The surface this nanobody covers is mostly helical: one helical stretch presents histidine, valine and asparagine, while a neighboring region offers an aspartate, a tyrosine, an isoleucine and a serine–threonine pair. It belongs to a response regulatory domain-containing protein from Chloroflexota.

Target sequence: MRRLQILFVDNDANVHSRMQQALERDFAVQCVRSIHEAVSYLNAPVLPDILITEVMIGQENGLDLCRYVRGISTLRHLPIMLLTSRTALQDKVAGFSAGADDYVVKPFDPHHLTARIRLLSRIKRIERKASNNPGINA

Starting nanobody: QVQLVESGGGLVQPGGSLRLSCVDSRSLIDSYFVNWYRQAPGKERELVAALINETTAVYADSVKGRFTISRDNAKNTVYLQMRDLKPEDTAVYYCNLRSPGSRLPTPWGQGTQVTVSS

Predicted complex (target, then binder):
Amino acid sequence: MRRLQILFVDNDANVHSRMQQALERDFAVQCVRSIHEAVSYLNAPVLPDILITEVMIGQENGLDLCRYVRGISTLRHLPIMLLTSRTALQDKVAGFSAGADDYVVKPFDPHHLTARIRLLSRIKRIERKASNNPGINA
Amino acid sequence: QVQLVESGGGLVQPGGSLRLSCVDSRSLIDSYFVNWYRQAPGKERELVAALINETTAVYADSVKGRFTISRDNAKNTVYLQMRDLKPEDTAVYYCNLRSPGSRLPTPWGQGTQVTVSS
Repeated sequence: MRRLQILFVDNDANVHSRMQQALERDFAVQCVRSIHEAVSYLNAPVLPDILITEVMIGQENGLDLCRYVRGISTLRHLPIMLLTSRTALQDKVAGFSAGADDYVVKPFDPHHLTARIRLLSRIKRIERKASNNPGINA
Repeated sequence: QVQLVESGGGLVQPGGSLRLSCVDSRSLIDSYFVNWYRQAPGKERELVAALINETTAVYADSVKGRFTISRDNAKNTVYLQMRDLKPEDTAVYYCNLRSPGSRLPTPWGQGTQVTVSS
């Protein structure tokens, strides 16, 4: 069974190093610095199992990436976690409205982040299965 | 099937400009995400620009500030305006759609050759 594949989007290379260290034991982590790179990955034949993105990616808005993913029917069930230092209620509301499934505030505890990733991935797989086969969902 | 035809390439000197066009023969532009790729000799095809909604374009770092992606829905045409061209921009350029119903972009067309030489 292959490891879950994470696409992580953040323009900060130090955060990439910390993310790799925190998650590489349990997951395959692909880090990118821009929405352009994320879109390139999402157009490839093999998709990630979960998208984790910052809200502010340099001058770019990570919520536009969330809306992009939700706007493509074959990607609309892709689990999305926001991982950001932004803590305002308004930012959280905007994140969920853009289609994020989870909102995690930096700094993060690696063990808790791993658990949240596994839970989110499991829940979204169950939701996808239920939407494709309503008889099971009864 | 969606068929996209690229045009507008050519030979230009460094610092020059070109506008590439991509025409959708099936008129399917209403909610599709549009991409421009390029492939230089001996290199893999790379995404250079994408429209990810009506108002937001994203670009490769190597072309940011010099290239502009846009579309004209009345003509079912997407454009890539290229300014301040450099020899490293030499490549075959392809346009491509990301369809809501498909995991993969549309099949590749023939592309249009851009050559920047002094």

Every complex here is modeled, and every binding outcome is a prediction rather than a measurement. Residues are numbered sequentially along each chain, not by an antibody scheme.

At the outset, the binder's L47, V58 and A60 gather around target H36, its F33 and I52 meet target Y68, and its CDR3 loop reaches target S73 and T74. This is our first working design, the one on which changes are made and against which they are judged.

How do I52A and P100L alter the interaction? They are predicted to diminish it greatly. In CDR2, I52 rests against target D64 and Y68, while P100 in CDR3 makes a backbone hydrogen bond with target S73. The changed binder has no reliable placement on the target. Alanine may leave a gap beside Y68, but either change could be responsible, and neither is kept.

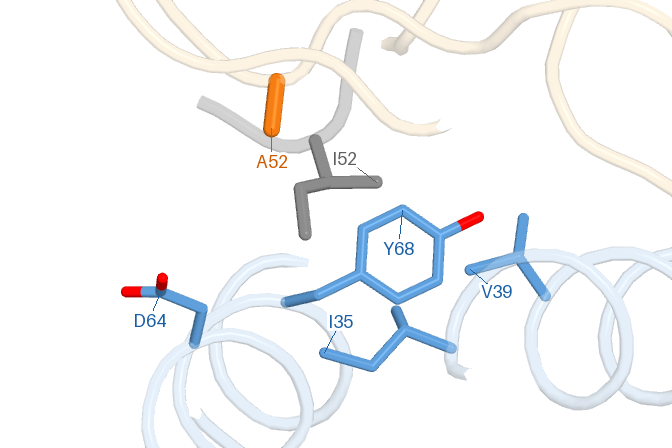
I52A overlaid on the earlier pose near target D64 and Y68, with the old side chain gray, the new one orange and target residues blue. In every panel, a dashed line is a polar contact in that particular model; some don't hold up in repeat predictions, and the text doesn't count them.

What's R103D likely to do to binding? Likely enhance it. The CDR3 arginine lies against target T74; aspartate keeps that contact and adds a hydrogen bond to target S73. A short carboxylate is a good acceptor for a serine's hydrogen bond, which may explain the gain. R103D enters the working design.

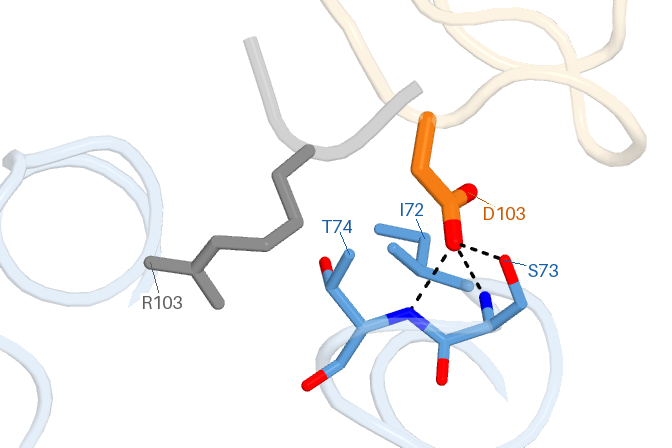
R103D beside target S73 and T74, with the old binder overlaid on the new pose.

Would you expect Y59R and R98V to loosen the binder's hold? Yes, the predicted hold is far looser, and both are dropped. Y59 in CDR2 only grazes target H36, but R98 in CDR3 hydrogen-bonds to target N43 and T74 and leans on I72. No convincing complex emerges afterward. Valine's side chain cannot make those bonds, so R98V is the likelier culprit, though it is not tested alone.

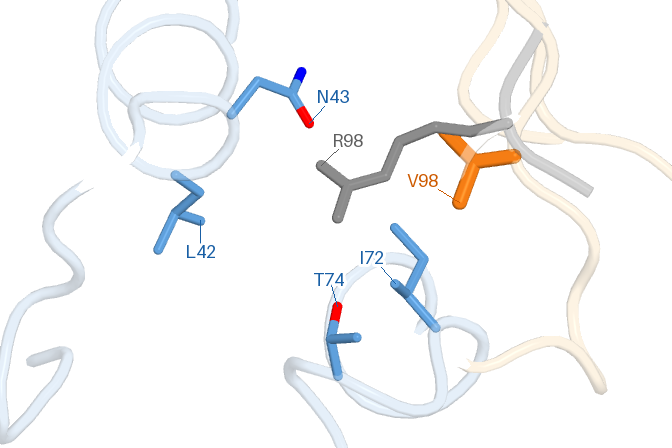
R98V with target L42, N43, I72 and T74.

Do F33Y and T56K strengthen binding? Yes, the model has them strengthening it, and both carry forward. In CDR1, tyrosine covers target Y68, G71 and I72 just as phenylalanine does. In CDR2, T56 hardly reaches target D64, whereas the longer, positive lysine forms a salt bridge with it. Binder N35 also gains a hydrogen bond to target N43. The charge pairing is an appealing explanation, but the two changes share the credit.

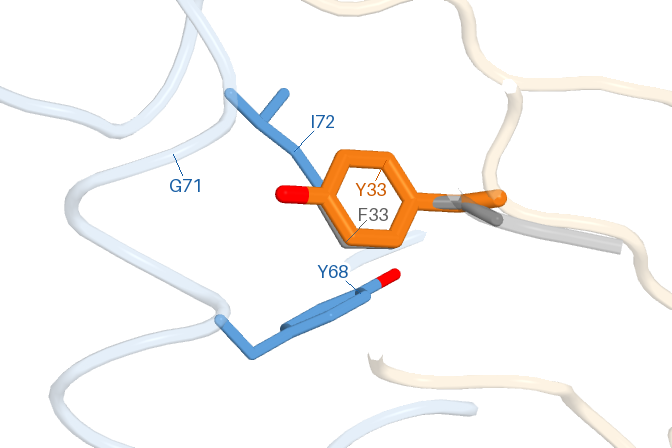
F33Y with target Y68, G71 and I72.

What effect does N53S have on the interaction? The computed interaction is enhanced, so the working design takes the serine. N53 in CDR2 only brushes target D64, and the smaller S53 has no consistent partner on the target. The contacts do not explain this gain.

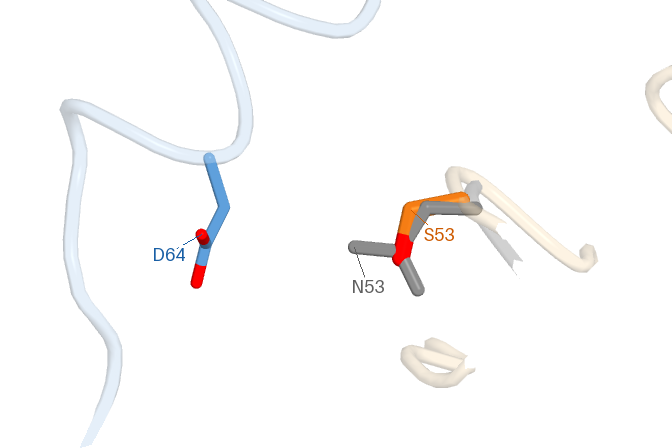
N53S near target D64.

What are R98K and P100R likely to do to binding? Likely diminish it. Binder R98 hydrogen-bonds to target T74 and the backbone of L42; lysine lies against target N43 and I72 without those bonds. At binder position 100, proline skims target G71 and S73, and arginine skims only S73. Positive charge alone may be a poor substitute for R98's branched, hydrogen-bonding tip, although losing the proline could also matter. Neither change stays.

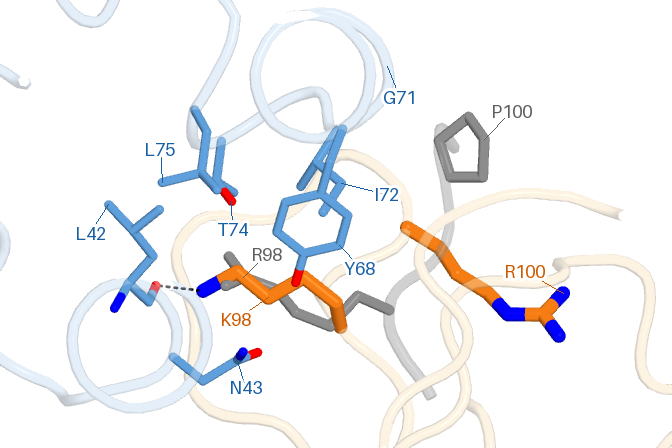
R98K and P100R with target L42, N43, I72 and T74.

Would you expect Y33W and Y59Q to loosen the hold? Yes, it loosens in the model, and the pair is set aside. Tryptophan meets the same target residues as tyrosine, Y68, G71 and I72, and binder position 59 remains in marginal contact with target H36. The larger ring might fit less comfortably, or Y59 might support the binder's own structure, but the contacts give no clear reason.

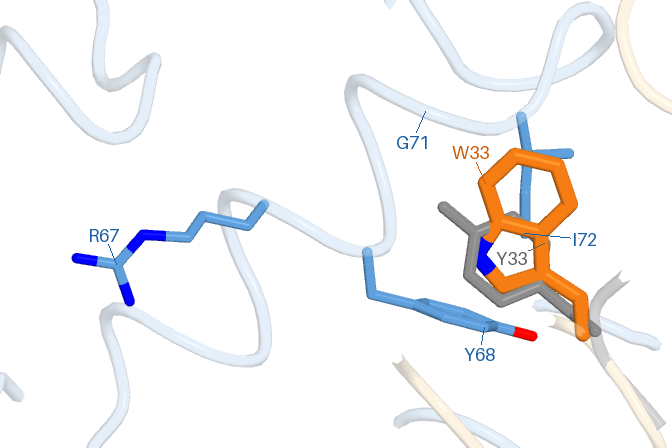
Y33W with target R67, Y68, G71 and I72.

Does D103F strengthen binding? No, predicted binding gets weaker. Phenylalanine still sits against target T74, but its ring cannot supply the aspartate's hydrogen bond to target S73. Arginine also lacks that bond and also fares worse, suggesting that the polar contact is worth more than bulk in this version of the loop. D103 stays.

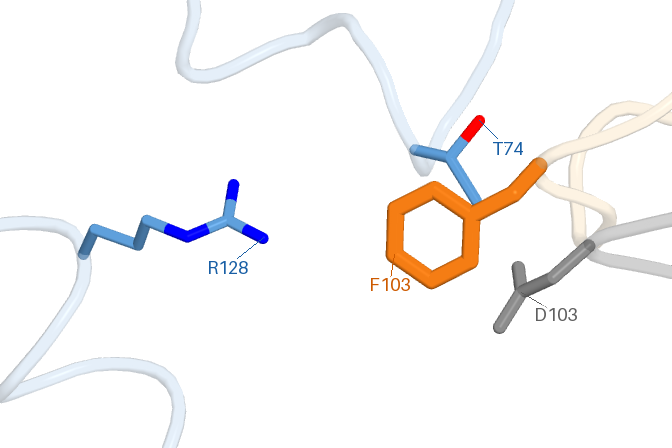
D103F with target T74 and R128, the old binder overlaid on the new pose.

How do G101Y and L104G alter the interaction? They are predicted to enhance it, and both join the working design. Neither CDR3 position has a lasting target contact beforehand, and afterward Y101 merely grazes target S73, as G104 does T74. The bigger differences are next door: binder S99 gains a backbone-to-backbone hydrogen bond with target S73, and P100 a backbone hydrogen bond with target R76. Meanwhile, binder D103 gives up its contacts with S73 and T74. Moving a flexible glycine along the loop plausibly lets its backbone settle differently, though neither change is isolated.

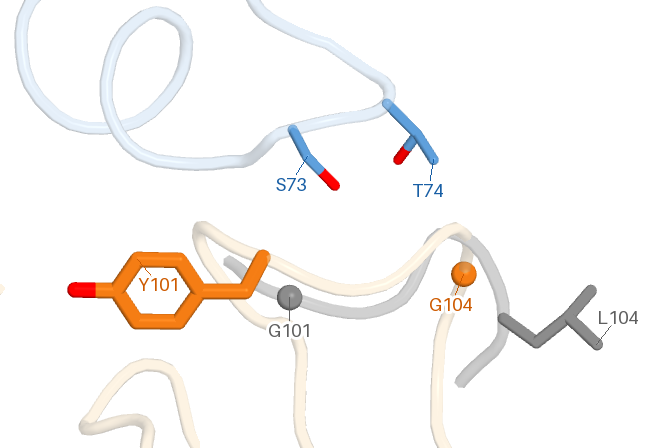
G101Y and L104G near target S73 and T74.

What's R98E likely to do to binding? Likely diminish it severely. Binder R98 now hydrogen-bonds to target N43, T74 and the L42 backbone, while pressing against N43 and I72. With glutamate, the binder cannot be placed with any confidence. Glutamate is shorter, oppositely charged and unable to donate a side-chain hydrogen bond to a backbone carbonyl, so it probably cannot sustain this network. The arginine remains.

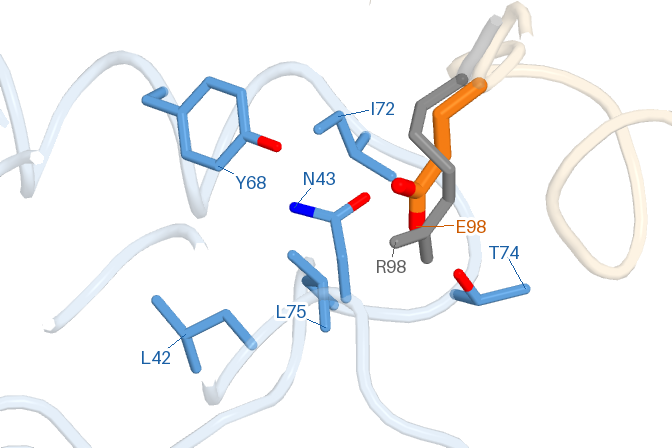
R98E overlaid on the earlier pose, with target L42, N43, I72 and T74.

Would you expect Y33D to loosen the hold? Yes, the predicted loss is large, and the change is discarded. The binder's tyrosine spreads over target Y68, G71 and I72, whereas the aspartate design finds no dependable pose. A small, charged group is presumably a poor match for this largely nonpolar patch, covering less of it and costing more to pull out of water.

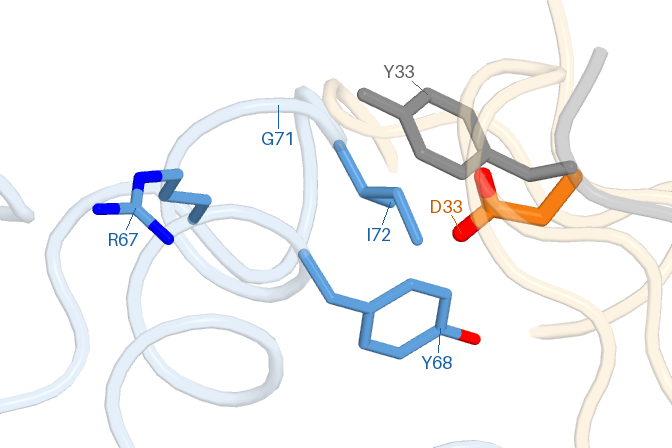
Y33D overlaid on the earlier pose, with target Y68, G71 and I72.

Does Y33D strengthen binding when paired with N35T? No, computed binding is far weaker than the working design's, and neither change is adopted. Besides removing the ring, this design replaces the CDR1 asparagine that hydrogen-bonds to target N43. Again there is no trustworthy pose. Since Y33D is so damaging alone, we learn only that N35T does not rescue it.

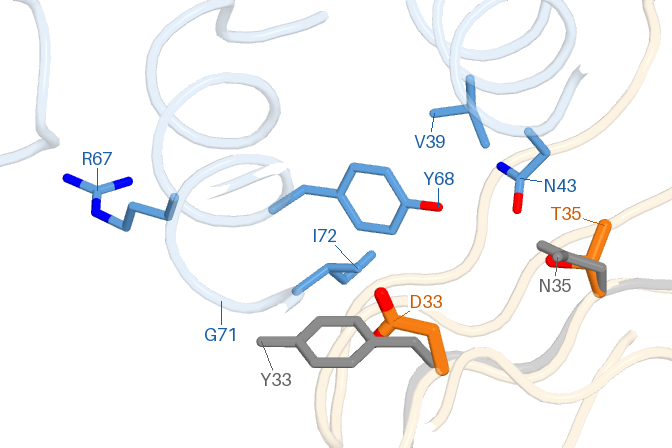
Y33D and N35T overlaid on the earlier pose, with target V39, N43, Y68 and I72.

How does V34P affect the interaction? It leaves the predicted interaction about the same. Neither valine nor proline at this CDR1 position holds a contact with the target. Nearby, target N43 trades its hydrogen bond with binder N35 for one with binder Y37, and binder D103 returns to target T74. These shifts may offset one another, and the working design keeps V34.

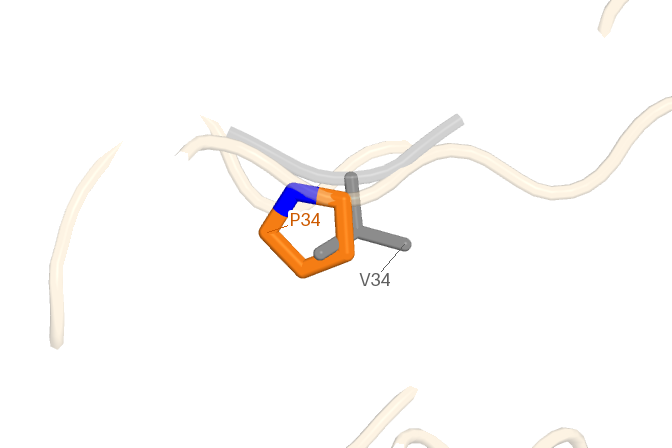
V34P, with no target residue close enough to be drawn.

What are R98T and Y101R likely to do to binding? Likely diminish it greatly. Threonine retains contact with target I72 but none of R98's hydrogen bonds, while R101, like the tyrosine, only brushes target S73. The binder also loses N35's bond to N43, S99's backbone pairing with S73 and P100's bond to R76. The shorter side chain at 98 is the natural suspect, perhaps because arginine steadies the surrounding interface, but Y101R may contribute. Both are left behind.

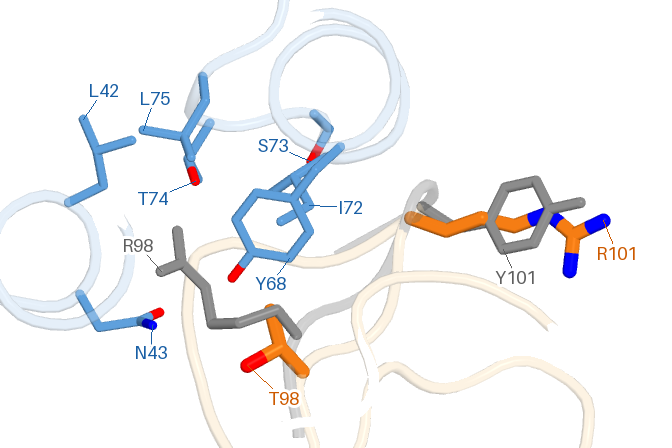
R98T and Y101R with target L42, N43, I72, S73 and T74.

Would you expect N35S and S99T to loosen the hold? Yes, it is predicted to loosen sharply, so neither is retained. Binder position 35 loses its hydrogen bond to target N43, and position 99 its backbone bonds with target S73. The bonds from binder R98 to the target's L42 backbone and from P100 to target R76 disappear too. Serine may be too short at 35, or threonine's branch may disturb the loop at 99; this pair cannot tell us which.

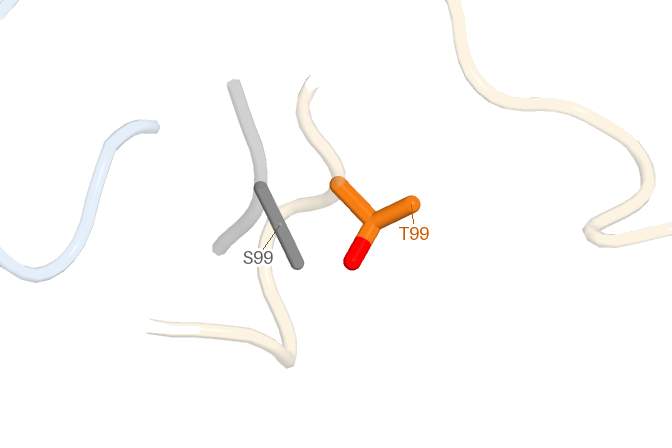
S99T, with no target residue near enough to appear.

Do A57G and P100R strengthen binding? No, modeled binding stays about the same, and the working design is unchanged. Position 57 in CDR2 has no regular target contact either way. Binder position 100 swaps a backbone hydrogen bond with target R76 for one with S73, and K56 loses its salt bridge to target D64. Tolerance of P100R here hints that R98K drives the earlier pair's decline, although the loop has changed in between.

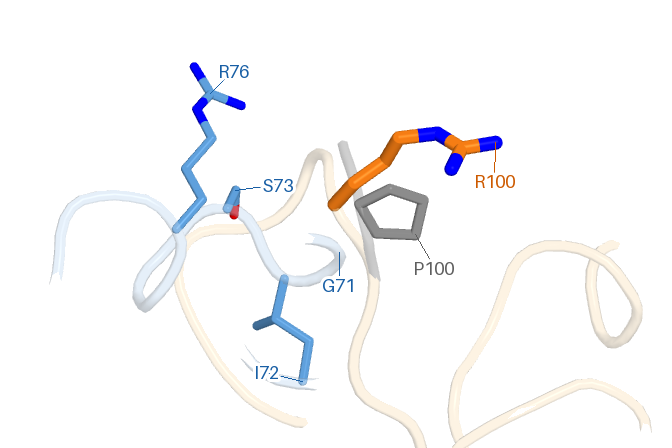
P100R with target G71, I72, S73 and R76.

The best design overall carries F33Y, N53S, T56K, G101Y, R103D and L104G. It is predicted to bind far better than the starting nanobody, and its interface is modeled with confidence.

Final sequence: QVQLVESGGGLVQPGGSLRLSCVDSRSLIDSYYVNWYRQAPGKERELVAALISETKAVYADSVKGRFTISRDNAKNTVYLQMRDLKPEDTAVYYCNLRSPYSDGPTPWGQGTQVTVSS

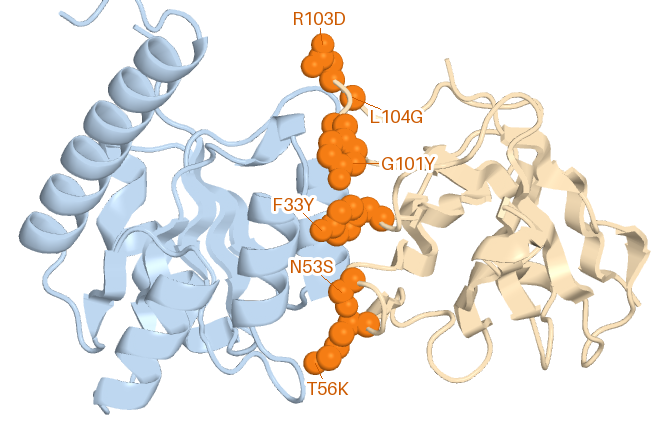
The whole final complex, with the target pale blue, the binder pale orange and side chains that differ from the start as orange spheres.

So what does this target want? The predictions most clearly favor arginine at binder position 98, hydrogen-bonding to target L42, N43 and T74, and an aromatic ring at 33, tyrosine in the best design, over target Y68, G71 and I72. They also favor a CDR3 backbone that can bond with target S73 and R76, as it does with S99, Y101 and G104 in the loop. Aspartate is preferred at 103 before that loop rearranges, and serine beats asparagine at 53 for reasons the contacts leave open.

Around these, the favored binder pairs N35 with target N43, sets the nonpolar I52 against target Y68 and offers the positive K56 to target D64, though none of these is tested alone. Its L47, V58 and A60 surround target H36 but are never varied. The predictions argue against acidic side chains at 33 or 98 and, with less certainty because the changes come in pairs, against other replacements for R98, tryptophan at 33, alanine at 52, and even modest-looking swaps at 35 and 99.